# Mutating a nanobody against a tail assembly chaperone

The target was a tail assembly chaperone from Alphaproteobacteria, or possibly one domain of it: MDFDDQLRRYFGTDDPTTVTPAALEAGIDRMKVDFGMEKDKGRKFALWALMYMLGAAPDLDVAFSDEADRNTARDFMDMMAKTQGGG

The starting binder was a nanobody of 117 residues: QVQLVESGGGLVQAGGSLRLSCAASGIPFSTTVIAWYRQDPGKQRALVARIALLNVAVYDDSVKGRFTISRDNAKNTVHLQMNSLKPEDTAVYYCNARSPMGPPEYWGQGTQVTVSS

The predicted pose of the binder on its target:
């Protein structure tokens, strides 16, 4: 999963800390629209995962109707917790 | 039970600095979005700074360049470094915690910051 390409697509940079608060909000709004329209499960998950890391993801039962997709998202959340916990 | 404990507030002269701390327990801190809000008398709480999982920080325009939010996952603590303080920064500051997906939210009790001219 290449988050740098998505960051450039939605924010024009691979470093979101350089984005103004207004531009960040606008980019997240566009990501939510694109997420709702996305039919490819891989791209849909990638959008959700980036929104999750930016602190603005929809809840799992709103985001994914398929239990398998929700479980994949839970696995990602678990991976992030281990990585962020810094062991 | 979730508990957020703020500290570091107080009285300081204009131009001075304070460092607020928020110690969290009872939550999975490493995957939690942490924010500082301020509340002025008669107003709703307003976002001052927020830090997410990628260490992406969002700041209110009035504090950008003066305040820095940071997180220490090893100590379950978030800090707000407040530099170049102005009298208009006077408020009660609250720590807020939530998941990246939103609710539920948790709030600390608040810590008073008073900046005298």
């Amino acid at each position: 999963m290449d988050f740098d390409d998505q960051l450039r697509r939605y924010f024009g940079t691979d470093d979101p800390t350089t984005v103004t608060p207004a531009a960040l909000e606008a980019g997240i709004d566009r990501m939510k629209v694109d997420f709702g329209m996305e039919k490819d499960k891989g791209r849909k998950f990638a959008l959700w995962a980036l929104m999750y890391m930016l602190g603005a993801a929809p809840d799992l039962d709103v985001a994914f109707s398929d239990e398998a997709d929700r479980n994949t998202a839970r696995d990602f959340m678990d991976m992030m917790a281990k990585t962020q916990g810094g062991g | 039970q979730v508990q957020l404990v703020e500290s570091g507030g107080g009285l300081v002269q204009a131009g001075g600095s304070l460092r607020l701390s928020c110690a969290a327990s009872g939550i999975p801190f490493s995957t939690t979005v942490i924010a500082w809000y301020r509340q002025d008398p008669g107003k709703q709480r307003a976002l001052v700074a927020r830090i997410a999982l990628l260490n992406v920080a969002v700041y209110d325009d009035s504090v950008k360049g003066r305040f820095t939010i940071s997180r220490d996952n090893a100590k379950n603590t978030v800090h707000l470094q407040m530099n170049s303080l102005k009298p208009e920064d006077t408020a009660v500051y609250y720590c807020n915690a939530r998941s990246p997906m939103g609710p539920p939210e948790y709030w600390g009790q608040g810590t008073q910051v008073t900046v005298s001219s």

Numbering runs sequentially along each chain and follows no antibody scheme. All structures and outcomes here were computed rather than measured, and they may be mistaken.

The site centered on the end of a target helix, Tyr52 to Leu54, and the loop after it, Gly55 to Asp59. Helical stretches flanked it, one bearing target Pro16 and Pro21, another running from Met77 to Gly85. The binder's CDR2 lay across the central helix and reached the prolines, CDR3 followed the loop, and CDR1 met target Ala81 and Gln84. Each round mutated the incumbent, meaning the best design up to that point.

## Round 1: Val56Trp

Binder Val56, in CDR2, rested against target Pro16. With tryptophan in its place, predicted binding went up, and the variant became the incumbent. The indole kept the proline contact and also reached target Leu50, Met53 and Leu54. It probably covered a hydrophobic patch that valine was too short to span.

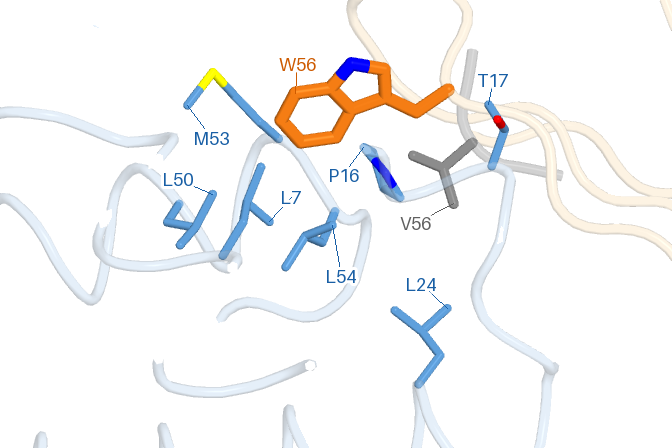
Val56Trp, with the old side chain in gray, the new one in orange, and target residues including Pro16, Leu50, Met53 and Leu54 in blue. These views use one predicted model apiece and draw its polar contacts as dashes; the description keeps to bonds found in a majority of the models.

## Round 2: Arg50Tyr

Binder Arg50, also in CDR2, hydrogen-bonded to the backbone of target Leu54. Given tyrosine there, the model expected essentially unaltered binding, and the incumbent stood. Tyrosine bonded to the same backbone, so in this setting its hydroxyl seemed an adequate substitute for the guanidinium group.

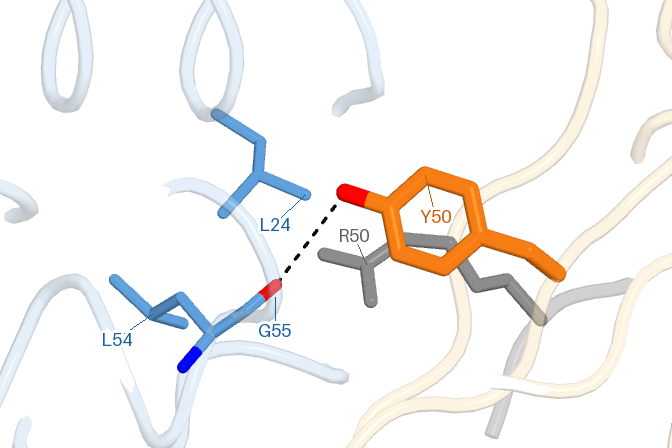
Arg50Tyr beside target Leu24, Leu54 and Gly55.

## Round 3: Thr31Leu

In CDR1, binder Thr31 sat against target Met80 and Ala81. The computed effect of leucine was strongly unfavorable, and threonine stayed. The variant could not be placed reliably on the target, leaving no contacts to interpret. There may be too little room beside that helix for a longer side chain.

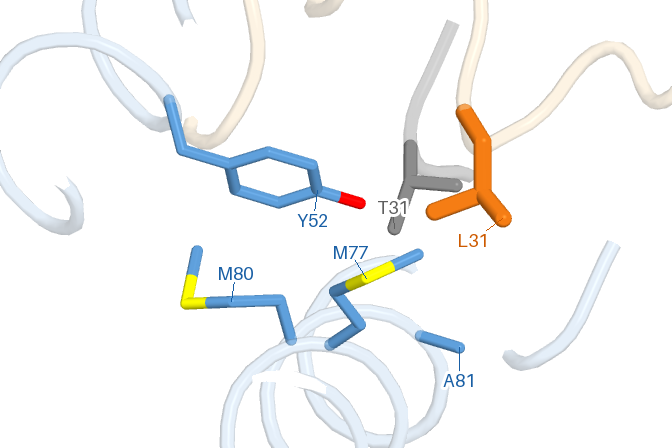
Thr31Leu with target Tyr52, Met77, Met80 and Ala81.

## Round 4: Leu53Arg

Binder Leu53, in CDR2, nestled among target Tyr52, Met53 and Met80 and shared a main-chain hydrogen bond with Met53. Predicted affinity for the arginine variant fell sharply, and it was discarded. No trustworthy complex emerged. A long, charged side chain would plausibly be hard to accommodate between an aromatic ring and methionines.

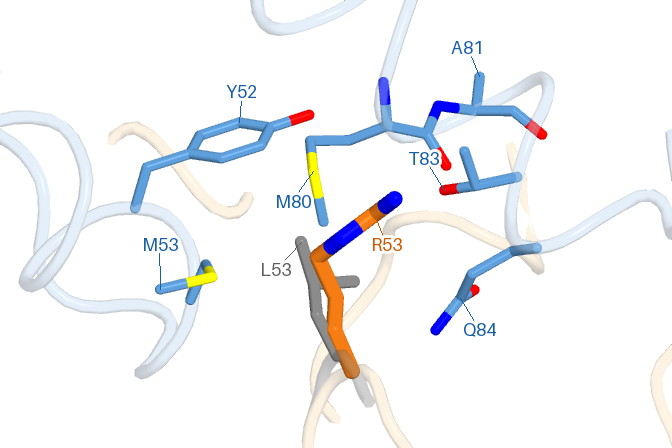
Leu53Arg among target Tyr52, Met53, Met80 and Gln84.

## Round 5: Leu53Asn

The same leucine, lodged against target Tyr52, Met53 and Met80, was next changed to asparagine. Modelled binding went down, so leucine remained. Asparagine kept the main-chain bond, touched target Met53, Met80 and Gln84, and added hydrogen bonds to Gln84 and the Tyr52 backbone. Its leucine-like outline probably preserved the fit, but the new bonds apparently did not repay the cost of stripping water from an amide.

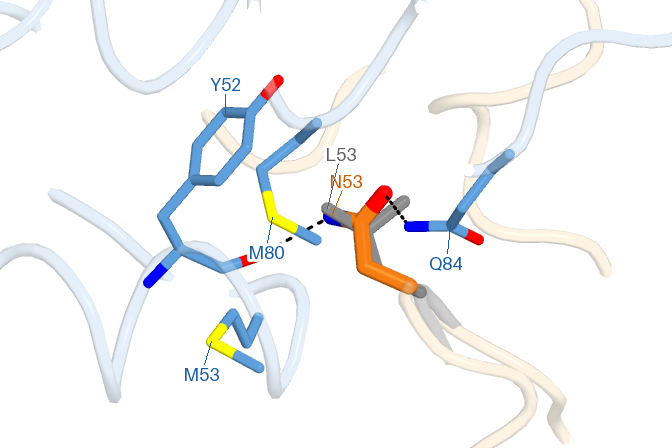
Leu53Asn with target Tyr52, Met53, Met80 and Gln84.

## Round 6: Asn55Leu, Trp56Val and Ala57Thr

In CDR2, binder Asn55 grazed target Gln84, binder Trp56 covered target Pro16, Leu50, Met53 and Leu54, and binder Ala57 brushed target Pro16 and Thr17. Given leucine, valine and threonine respectively, the model expected diminished binding, and none was kept.

The new leucine found no stable partner, the threonine remained peripheral, and the valine held only target Pro16. Losing the indole is the likeliest cause in light of round 1, although the other mutations may have contributed.

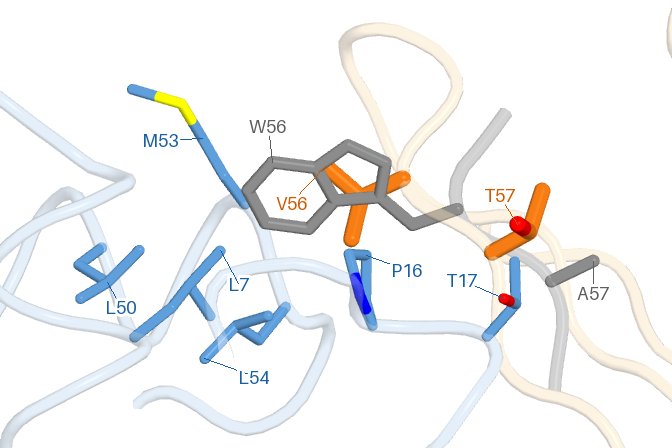
Trp56Val and Ala57Thr near target Pro16, Thr17, Leu50, Met53 and Leu54.

## Round 7: Ser30Glu, Arg98Lys and Ser99Glu

Binder Ser30, in CDR1, bonded to the backbone of target Ala81 and leaned on Gln84. In CDR3, Arg98 bonded to the backbone of target Gly55, while binder Ser99 had no consistent contact. The combined effect of the three mutations was predicted to be favorable, and all entered the incumbent.

Glu30 lay against target Gln84 and Gly85, its backbone bonding to Gln84. Lys98 kept the bond to target Gly55 and settled against that residue, which Glu99 only skimmed. Elsewhere, binder Gly102 gained a main-chain bond with target Ala57, and binder Val58 reached target Thr20. Binder Trp56 lost target Met53, and binder Pro100 lost target Gly55 and Ala56. CDR3 seems to have reseated along the loop, but no single mutation can take the credit.

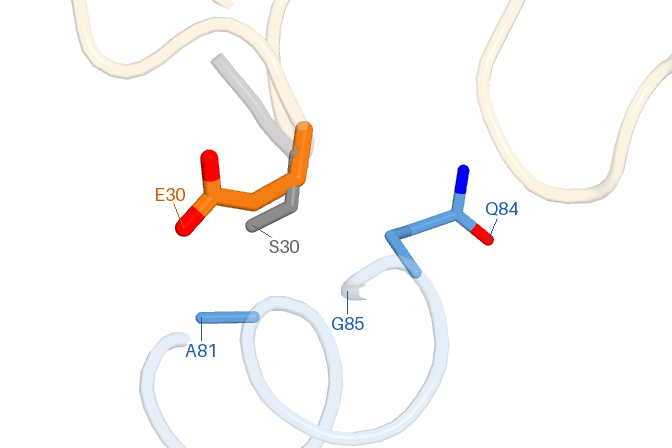
Ser30Glu beside target Ala81, Gln84 and Gly85.

## Round 8: Thr31Trp and Arg50Val

Binder Thr31 now touched target Ala81, while binder Arg50 lay against target Leu24 and bonded to the target's Leu54 backbone. Predicted affinity for the double mutant dropped steeply, and the incumbent held. No reliable binding mode was found. Tryptophan may have crowded the helix, as suspected for leucine, and a valine side chain cannot hydrogen-bond, but these effects could not be separated.

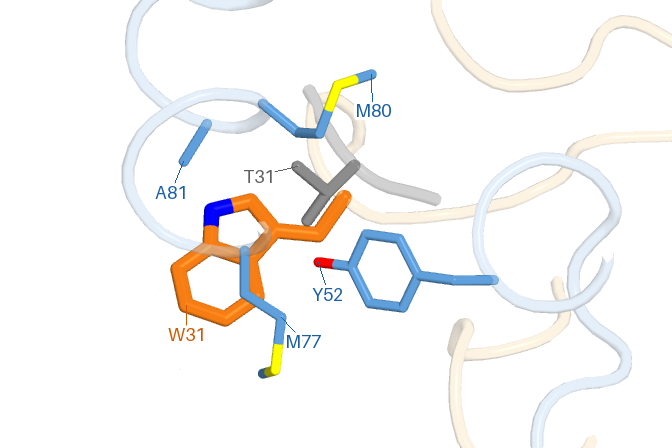
Thr31Trp with target Tyr52, Met77, Met80 and Ala81.

## Round 9: Glu30Met

Binder Glu30 contacted target Gln84 and Gly85, with a bond from its backbone to Gln84. When it became methionine, predicted binding went far down, so glutamate stayed. Methionine made the same contacts, although binder Ala52 lost its packing against target Leu54, as did binder Lys98 against target Gly55. The local contacts do not explain so large a loss; the position may prefer a polar side chain.

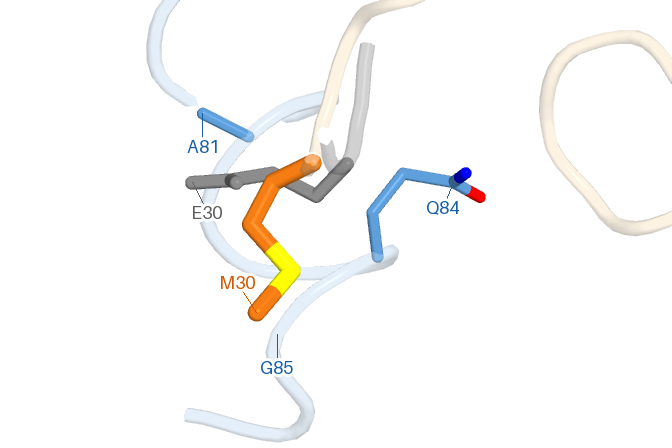
Glu30Met beside target Ala81, Gln84 and Gly85.

## Round 10: Pro100Ser

Binder Pro100, in CDR3, rested on target Tyr52 and shared a main-chain bond with target Ala57. Given serine, the model expected improved binding, and the mutation was carried forward. Serine retained both interactions and added a hydrogen bond to the target's Tyr52 backbone. A small hydroxyl is well suited to the exposed carbonyls at a helix end, which may account for the gain.

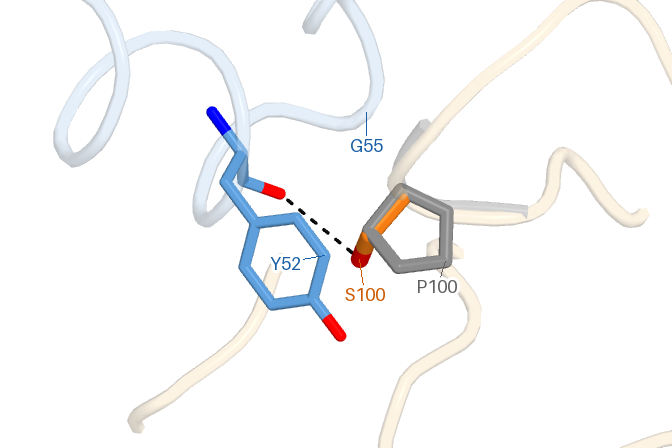
Pro100Ser with target Tyr52 and Gly55.

## Round 11: Leu53His, Lys98His and Gly102Lys

Binder Leu53 was surrounded by target Tyr52, Met53, Met80 and Gln84, while binder Lys98 and Gly102 bonded to the backbones of target Gly55 and Ala57 respectively. The computed effect of mutating all three was severely unfavorable, and the set was rejected. With no dependable structure, the cause stayed open. The mutations could have disturbed the central packing and the hold on the loop at once.

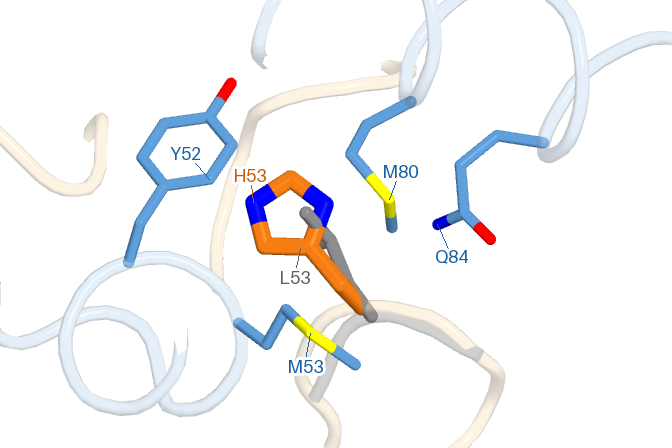
Leu53His among target Tyr52, Met53, Met80 and Gln84.

## Round 12: Leu53Ile

Binder Leu53, still touching target Tyr52, Met53, Met80 and Gln84, was exchanged for its isomer. Predicted affinity fell a long way, and leucine was retained. Isoleucine lost target Met80 and the main-chain bond with Met53. Binder Val33 and Ala52 also came away from target Leu54, and Val33 from target Gly55.

Branching at the beta carbon probably shifted the CDR2 backbone. Asparagine, which branches where leucine does, had done less harm in an earlier incumbent, suggesting that shape matters here at least as much as hydrophobicity.

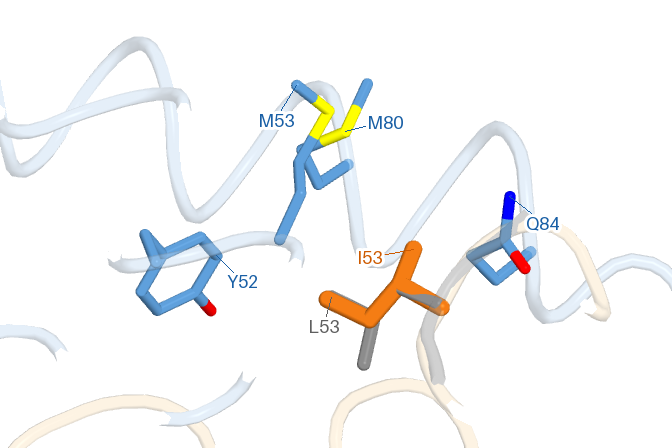
Leu53Ile with target Tyr52, Met53, Met80 and Gln84.

## Round 13: Glu30Arg and Arg50Gln

Binder Glu30 now lay against target Ala81 and Gln84, and binder Arg50 bridged target Leu24 and the Leu54 backbone. With both mutations made, modelled binding went down, and neither was adopted. Arg30 kept its backbone bond to target Gln84 but packed against Gly85 instead. Gln50 made only glancing contacts, and binder Lys98 lost its bond to target Gly55. Glutamine may simply be too short, though the charge reversal could also have mattered.

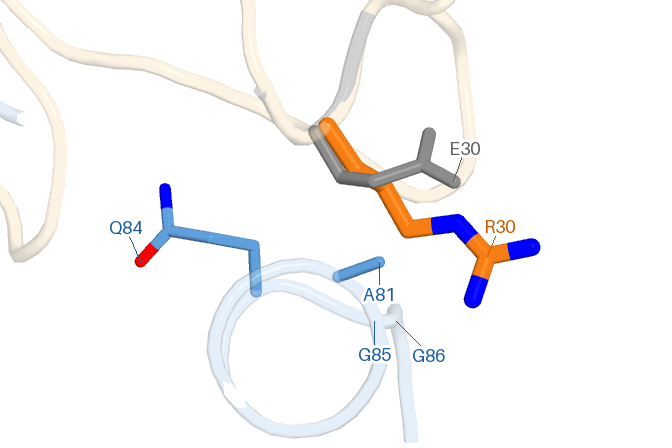
Glu30Arg near target Ala81, Gln84, Gly85 and Gly86.

## Round 14: Arg50Phe, Trp56Tyr and Pro103Leu

Binder Arg50 still held target Leu24 and Leu54, and binder Trp56 by now sat among target Phe3, Leu7, Phe11, Pro16 and Leu54. In CDR3, Pro103 just reached target Asp59. Given the three mutations, the model expected greatly diminished binding, and the incumbent stood. No convincing complex was obtained. Phenylalanine cannot supply arginine's hydrogen bond, and tyrosine covers less surface than tryptophan, but either explanation is conjecture.

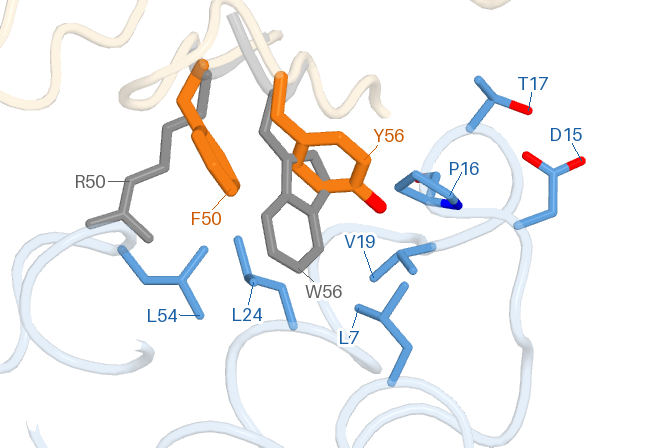
Trp56Tyr and Arg50Phe laid onto the earlier design's pose, near target Leu7, Pro16, Val19, Leu24 and Leu54.

## Round 15: Arg50Tyr

Tyrosine again replaced binder Arg50, which since round 2 had added target Leu24 to its bond with the target's Leu54 backbone. This time the predicted effect was unfavorable, and arginine stayed. Tyrosine preserved both interactions and also packed against that Leu54, but binder Lys98 lost its bond to target Gly55. That indirect loss may explain why a once neutral mutation carried a cost in the new background.

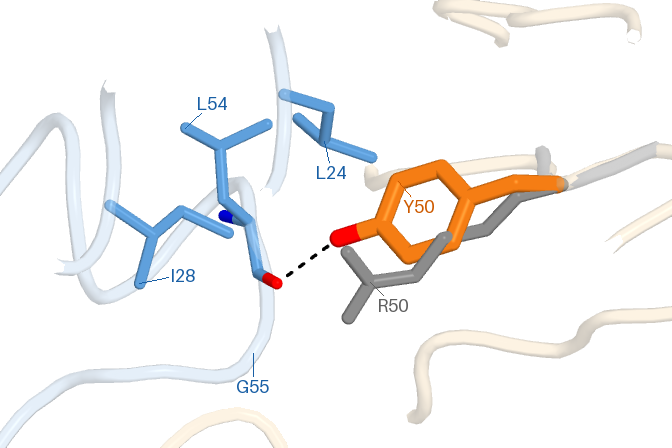
Arg50Tyr with target Leu24, Ile28, Leu54 and Gly55.

## Round 16: Leu54Ile, Val58Gly and Glu99Tyr

The binder's own Leu54, in CDR2, touched target Met53 and Met80 and bonded through its backbone to Gln84. Binder Val58 covered target Val19, Thr20, Pro21 and Leu24, while binder Glu99 skimmed target Gly55. Predicted affinity for the triple mutant plunged, and it was dropped. Its placement on the target was uncertain. Glycine would remove the valine's packing and loosen the backbone, but the other mutations may share the blame.

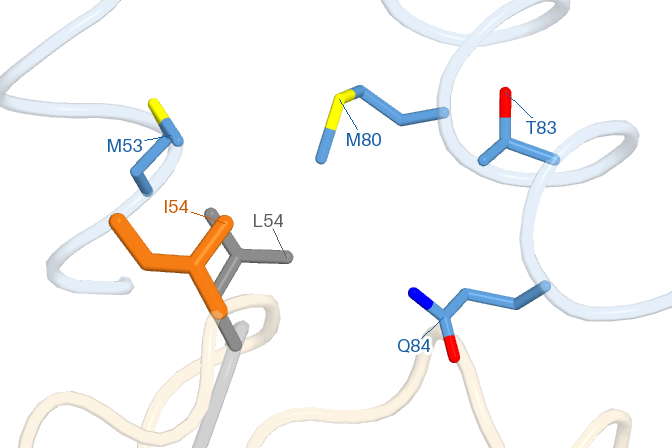
Leu54Ile beside target Met53, Met80, Thr83 and Gln84.

## Round 17: Ile34Met and Ala57Thr

Binder Ile34, in CDR1, had no lasting contact with the target, and binder Ala57 only brushed target Pro16. With methionine and threonine installed, predicted binding went up, and the pair joined the incumbent. Neither residue gained a contact, and binder Val33 lost target Gly55, so the contacts do not explain the improvement. A change in the nanobody's own packing or loop support is one possibility.

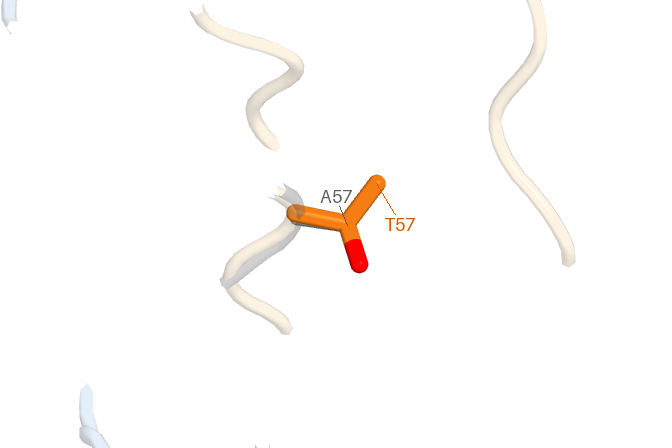
Ala57Thr, with no target residue near enough to be drawn.

## Round 18: Ser100Gln

Binder Ser100 touched target Tyr52, bonded to its backbone, and shared a main-chain bond with target Ala57. Given glutamine, the model expected much weaker binding, and serine was kept.

Glutamine maintained the Tyr52 interactions and reached target Gly55, but the bond with target Ala57 disappeared, as did that from binder Lys98 to Gly55. Binder Val33 shifted from target Leu54 to Gly55, binder Trp56 lost target Phe11, and binder Met101 gained target Pro58. The longer side chain probably pushed CDR3 out of register with the loop.

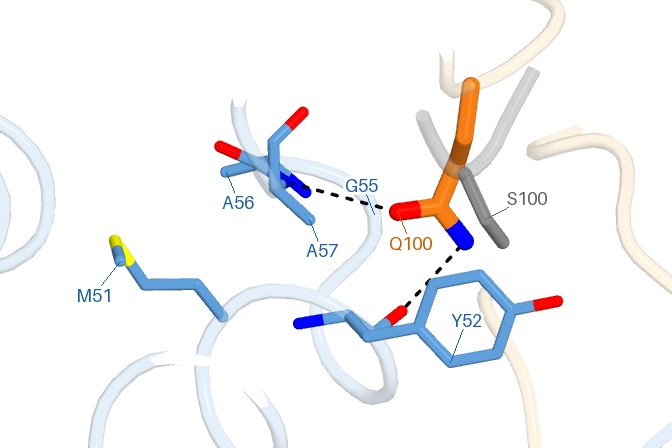
Ser100Gln with target Met51, Tyr52, Gly55, Ala56 and Ala57.

## Round 19: Val58Glu

Binder Val58 lay against target Thr20, Pro21 and Leu24. The computed effect of glutamate was strongly unfavorable, and valine remained. Glutamate kept only target Leu24, while binder Val33 and Ala52 lost target Leu54 and binder Trp56 lost target Phe11. A carboxylate on this largely nonpolar surface probably loosened the neighboring packing too.

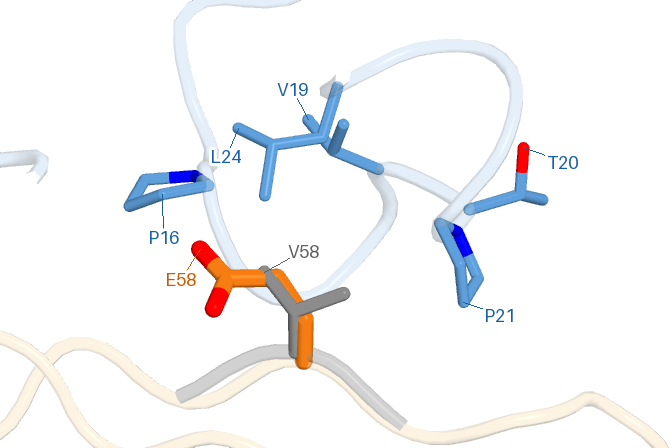
Val58Glu near target Pro16, Val19, Thr20, Pro21 and Leu24.

## The final design

The best design overall was the incumbent from round 17: QVQLVESGGGLVQAGGSLRLSCAASGIPFETTVMAWYRQDPGKQRALVARIALLNWTVYDDSVKGRFTISRDNAKNTVHLQMNSLKPEDTAVYYCNAKESMGPPEYWGQGTQVTVSS

It carried Ser30Glu, Ile34Met, Val56Trp, Ala57Thr, Arg98Lys, Ser99Glu and Pro100Ser. Its predicted binding was far better than that of the starting nanobody, and its interface was modelled with confidence.

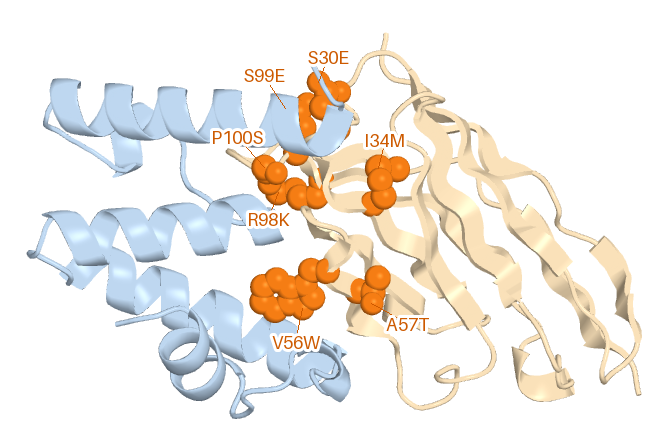
The final complex, with the target in pale blue, the binder in pale orange, and side chains that differ from the start as orange spheres.

## What this target wants from a binder

The predictions favored a well-fitted hydrophobic CDR2. That meant tryptophan at binder position 56 for the patch formed by target Phe3, Leu7, Phe11, Pro16, Leu50 and Leu54, and nonpolar valine at binder position 58 against target Pro21 and Leu24. At binder position 53, between target Tyr52, Met53 and Met80, leucine outperformed charged, polar and beta-branched replacements.

Around that core, they favored hydrogen bonds to the target backbone. Binder Arg50, Lys98, Ser100 and Gly102 engaged target Leu54, Gly55, Tyr52 and Ala57 respectively, while binder Met101 packed between the loop and target Met77. Long donors suited positions 50 and 98, and a small one suited position 100. In CDR1, the best predictions came with glutamate at 30 and compact threonine at 31.

The predictions argued against extra bulk at binder positions 31 and 100, charge at 53 and 58, methionine at 30, and a small residue at 56. They also gave reason to look beyond the mutated residue, since several poorer variants kept their local contacts while losing packing or hydrogen bonds elsewhere around target Leu54 and Gly55.